Student: The target is an archaeal protein adenylyltransferase, and its site spans helices, strands and loops rich in lysine. The binder is a 63-residue minibinder.

Target: MLKIFNLLQPFFEDMYREISVREYAKEKKSSPPTASKILKDFNKENLLLLTKKGIYLFFRANRDNVIFKGLSKLYWQSELFKETEELHNQALFRKIVLFGSLAKSENTKDSDIDLFIDIERKKLNIKDIENKLKRKVQIHFRDSLKNPHLKKNIEKGIIIR

Starting binder: MSPEQREIMDEIWAIYDENEDLFEKDLYANEGLEGVRLTPEEQAEIDRLFQKGRDLDREKAAL

This is the structural model for those sequences.
């Protein structure tokens, strides 16, 4: 994983999570001064926003920032490219498309992963992918293109492999 | 984490916990919030605490 993806990962995983310096340091197993510098640097680059709760300050994703959105898309592309490699053992396909909240930078920690594979409906074993990413995965097949709303969202999606 | 690395991390956390108000004020001042500024004495102390944190992080990494 690229260092920038690792450093911003909590914010890519939940667009609405508010994270203190203390929380970030614990999650990253880093010193609080190091965590403070990292978070302040990303805030100065407009990738993170600062929120006040009482006297305490929290950082959150600047999900409307074009650069943050771009980084989030690349993060999910990188993670899903790796974790979907095993699907080649189960089906013949040309590409997988990520769509839905992850692709739009609108996800929470609990958001499902919406994947499209342009093949006829088939039972796929996705349990290892779900366990690794700690999210439910929804696989959509060729017949989903008959739904105009799903088709539009898939066409605006991110090719992950 | 080795026992030695854990002891160093505990020392860093103790420093942070004992000075939490100053670290929070530093964050306010750095972000320009509410016109908060550190005094020269507070700035010197925060610089010292960050340097101590970097030194301990370096010591931890060497183990």

Tutor: All the structures and effects here come from computational predictions of the interface, not from measurement. Each mutant is compared with the incumbent, the best design so far.

Student: In the binder's first helix, Glu24 rests against target Tyr56 and hydrogen-bonds to the Leu57 backbone. Does Glu24 to Asn improve binding?

Tutor: Yes, predicted binding improves greatly, making this the incumbent. Asn24 lies against target Leu57. Binder Asn30 and Glu31 gain hydrogen bonds to target Asn43, while some contacts disappear, including binder Tyr28's bond to target Ile55. A shorter, neutral side chain may let the helix settle differently.

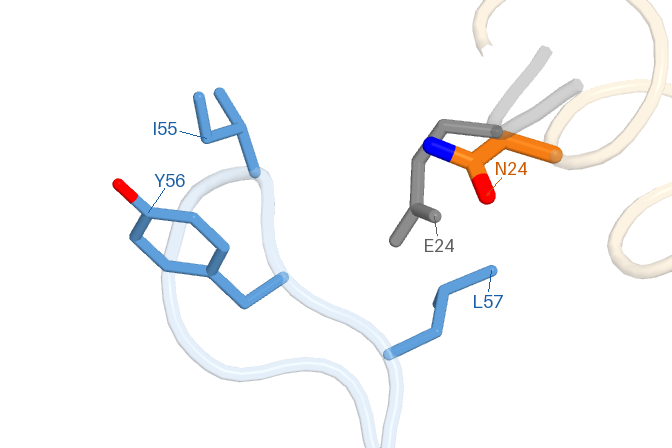
Glu24 to Asn beside target Ile55, Tyr56 and Leu57, with the old side chain gray, the new orange and target residues blue. Throughout, dashed lines are the polar contacts of just the one model drawn; the text follows the consensus of the predictions, so the two can differ.

Student: Phe50, in the binder's second helix, touches target Pro33 and Lys37. Is Phe50 to Tyr an upgrade or a downgrade?

Tutor: Neither; it is a predicted sideways move, so Phe50 stays. Tyrosine keeps the same partners, suggesting its hydroxyl adds little. Elsewhere, binder Glu34 loses its salt bridge to target Lys52.

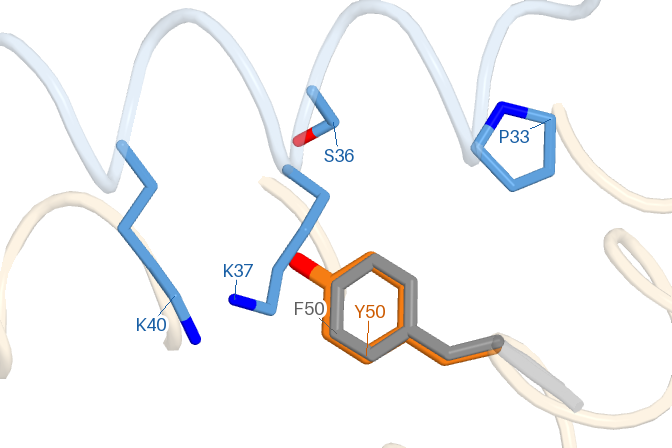
Phe50 to Tyr near target Pro33 and Lys37.

Student: Binder Leu27, in the first helix, nestles against target Lys40, Leu57 and Phe59. Is Leu27 to Phe tolerated without loss of affinity?

Tutor: No, predicted affinity falls sharply. The mutant cannot be placed reliably on the target, perhaps because the rigid ring is too bulky for this hydrophobic patch.

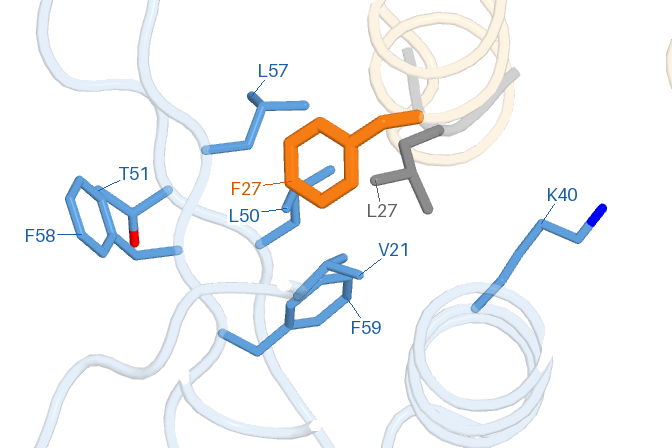
Leu27 to Phe, overlaid on the incumbent's pose, near target Lys40, Leu57 and Phe59.

Student: Binder Asn24 touches target Leu57. Would Asn24 to Asp be preferred over the incumbent?

Tutor: No, the incumbent is expected to bind far better, and the mutant's placement is uncertain. Aspartate is about asparagine's size, and glutamate also trails asparagine, so negative charge may be the problem here.

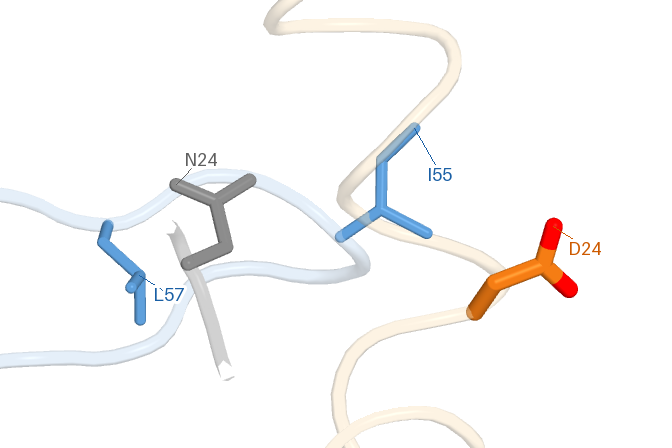
Asn24 to Asp, overlaid on the incumbent's pose, beside target Ile55 and Leu57.

Student: Asn30, late in the binder's first helix, contacts target Lys40 and hydrogen-bonds to Asn43. Does Asn30 to Tyr strengthen binding?

Tutor: No, modelled binding is worse. Tyr30 keeps those contacts, bonds to the target's Lys40 backbone and reaches Lys44 and Leu50. However, binder Ile12, Tyr16 and Asn24 lose touch with target Pro33, Val21 and Leu57, respectively. The ring may shift the helix at a cost that its new contacts do not repay.

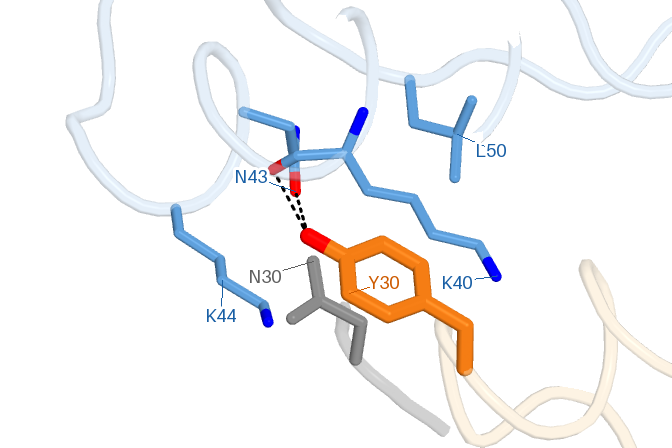
Asn30 to Tyr among target Lys40, Asn43, Lys44 and Leu50.

Student: Back at binder Leu27, against target Lys40, Leu57 and Phe59, is Leu27 to Val a step up or down?

Tutor: A large predicted step down, with no dependable bound arrangement. Valine is shorter and less suited to helices. Taken with phenylalanine, this suggests that leucine's shape matters beyond its hydrophobicity.

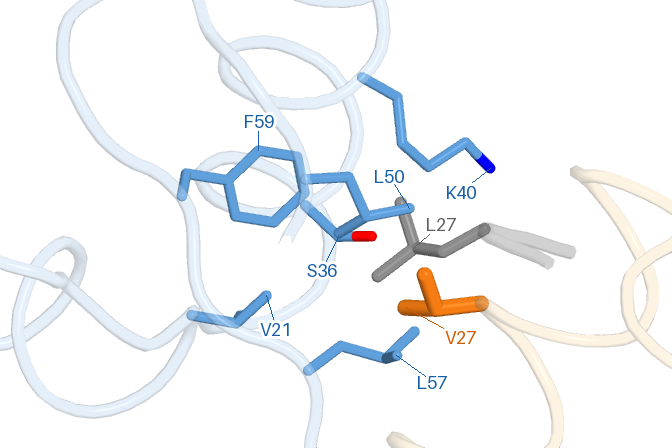
Leu27 to Val near target Lys40, Leu57 and Phe59.

Student: Glu20, in the binder's first helix, forms a salt bridge with target Arg22. Does Glu20 to Asp preserve affinity?

Tutor: No, computed affinity drops steeply although the charge is unchanged. There are no trustworthy contacts to explain this, but aspartate's poor fit in helices might contribute.

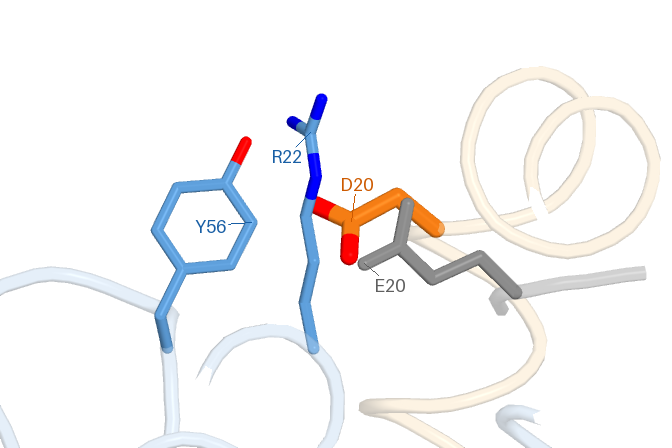
Glu20 to Asp beside target Arg22 and Tyr56.

Student: Met9, early in the binder's first helix, only grazes the target loop at Lys29, Ser30 and Ser31. Would Met9 to Trp be favored over the incumbent?

Tutor: No, the incumbent's predicted binding is far better. No convincing complex emerges, possibly because the large indole crowds that loop.

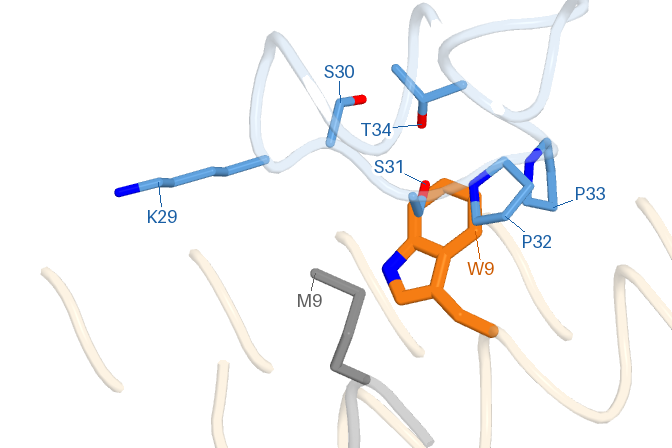
Met9 to Trp, overlaid on the incumbent's pose, beside target Lys29 through Thr34.

Student: One turn along, binder Ile12 touches target Ser31 and Pro33. Does Ile12 to Leu improve binding?

Tutor: Yes, predicted binding improves, and this mutant becomes the incumbent. Leu12 touches only Ser31, while binder Tyr28 gains a hydrogen bond to target Lys52. The local contacts do not explain the gain; leucine's greater preference for helices might.

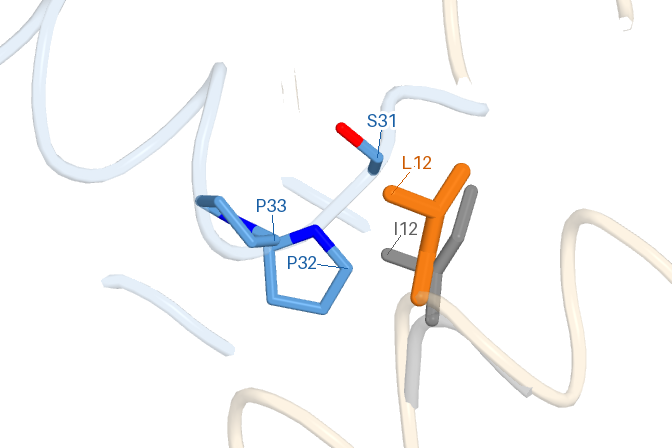
Ile12 to Leu beside target Ser31, Pro32 and Pro33.

Student: Binder Phe50 now contacts just target Lys37. In this setting, is Phe50 to Tyr an upgrade or a downgrade?

Tutor: Neither, by prediction, so Phe50 remains. Tyrosine also leans on Lys37, and either ring seems adequate.

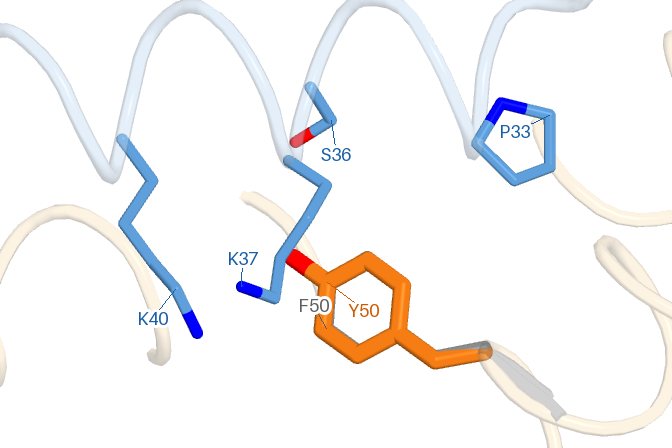
Phe50 to Tyr near target Pro33, Ser36, Lys37 and Lys40.

Student: Binder Met9 now rests on target Ser31. Is Met9 to Ile tolerated?

Tutor: Yes, with computed affinity about unchanged, and the incumbent stands. Ile9 makes no lasting target contact, suggesting that methionine's contributes little.

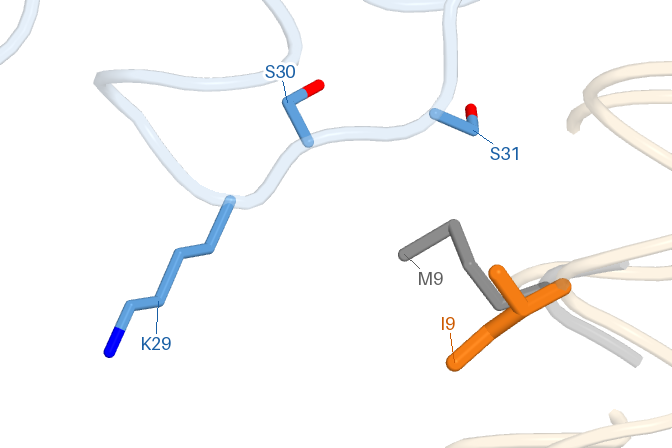
Met9 to Ile near target Lys29, Ser30 and Ser31.

Student: Binder Glu20 still pairs with target Arg22. Would Glu20 to Gln be preferred?

Tutor: No, neither is predicted to bind better, so Glu20 stays. Glutamine hydrogen-bonds to Arg22, and binder Tyr28 loses its bond to target Lys52. The charge at position 20 appears dispensable.

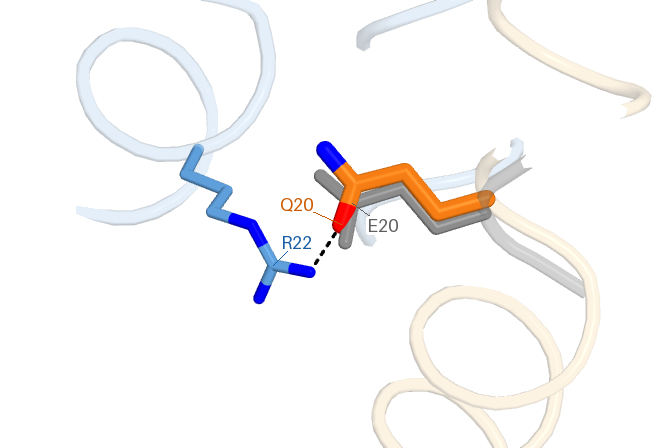
Glu20 to Gln beside target Arg22.

Student: Tyr28, in the binder's first helix, lies against target Lys52 and Leu57 and hydrogen-bonds to that lysine. Does Tyr28 to Met help binding?

Tutor: Yes, modelled binding is better, giving a new incumbent. Methionine keeps both partners without the hydrogen bond. A flexible chain may fit these strand residues more comfortably than a ring.

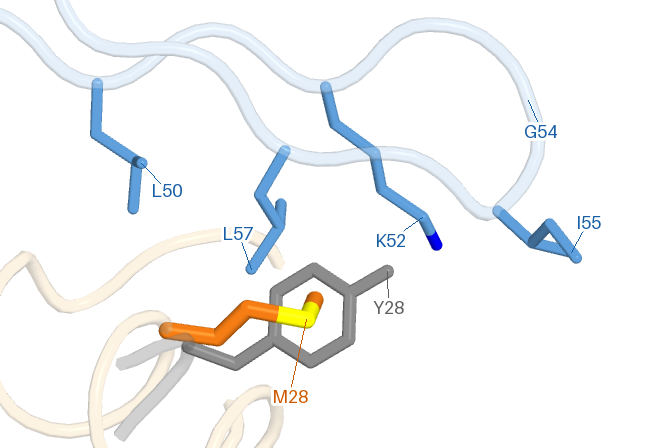
Tyr28 to Met near target Lys52, Ile55 and Leu57.

Student: Given binder Glu20's salt bridge to target Arg22, is Glu20 to Leu a step up or down?

Tutor: The prediction is a sideways step, and Glu20 is retained. Leucine hardly reaches Arg22, so a lost salt bridge is unlikely to explain aspartate's result. Glutamate, glutamine and leucine all suit helices, which may matter more.

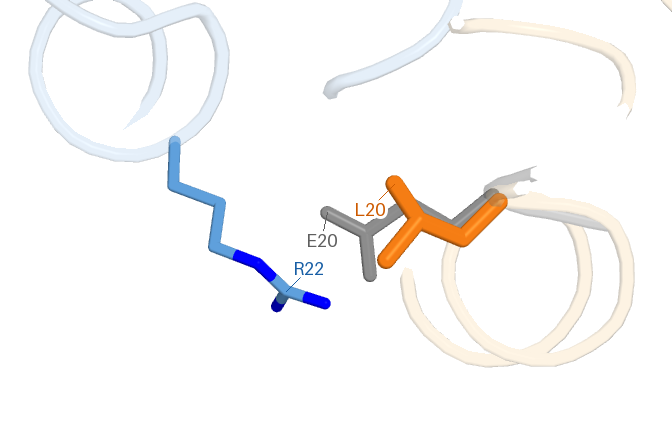
Glu20 to Leu beside target Arg22.

Student: Trp13, in the binder's first helix, covers target Arg22, Ala25, Lys26 and Pro32. Is Trp13 to Val tolerated without losing affinity?

Tutor: Yes, expected affinity is about the same, though Trp13 stays. Valine retains only Pro32, while binder Tyr16 gains contact with target Pro33. That may compensate, or the broad tryptophan contact may simply contribute little.

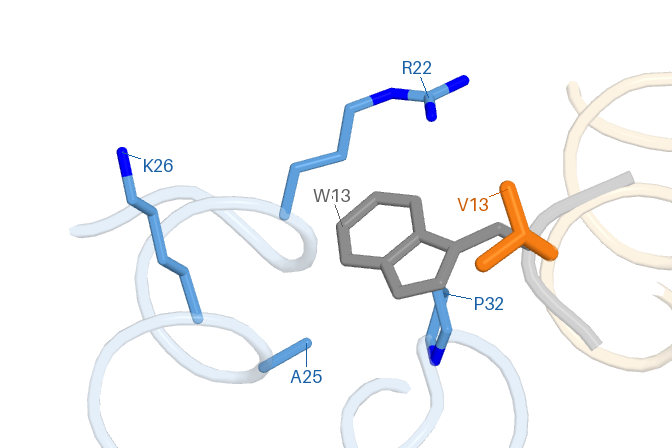
Trp13 to Val near target Arg22, Ala25, Lys26 and Pro32.

Student: Binder Met28 touches target Lys52 and Leu57. Would Met28 to Glu be preferred over the incumbent?

Tutor: No, predicted binding is similar, so Met28 remains. Glutamate keeps both contacts and forms a salt bridge with Lys52, but Glu34 in the binder's loop loses its own. The lysine seems merely to exchange partners.

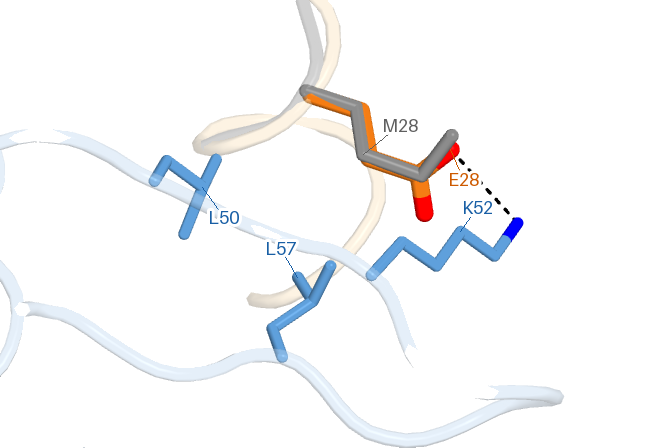
Met28 to Glu near target Leu50, Lys52 and Leu57.

Student: Which design ranks best overall?

Tutor: The one with the substitutions Ile12 to Leu, Glu24 to Asn and Tyr28 to Met. It has a confidently modelled interface and is predicted to bind far better than the start.

Final binder: MSPEQREIMDELWAIYDENEDLFNKDLMANEGLEGVRLTPEEQAEIDRLFQKGRDLDREKAAL

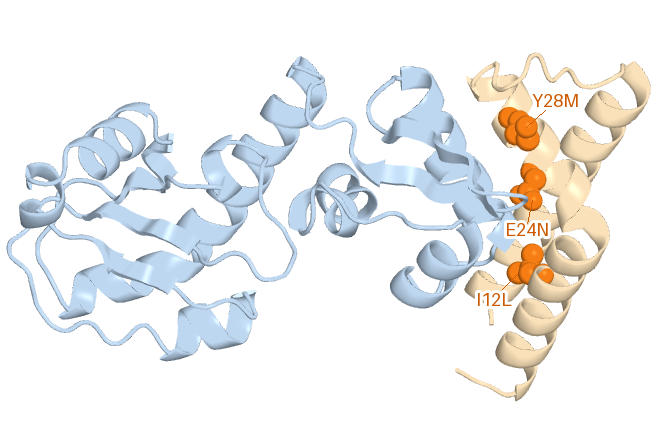
The final complex, with the target pale blue, the binder pale orange and the substituted side chains as orange spheres.

Student: What does this target want from a binder?

Tutor: The predictions favor a helix laid along the site, with binder Leu27 fitted against target Lys40, Leu57 and Phe59, and a small, neutral Asn24 beside target Leu57. On the binder, they also favor leucine at 12, asparagine over tyrosine at 30, and a flexible methionine or glutamate at 28. Binder Asp17 and Asp26 form salt bridges with target Arg22 and Lys40, though no mutant tests their importance.

There is latitude in the binder for valine at 13, tyrosine at 50, isoleucine at 9, and glutamine or leucine at 20. The predictions argue against negative charge at 24, phenylalanine or valine at 27, aspartate at 20 and tryptophan at 9.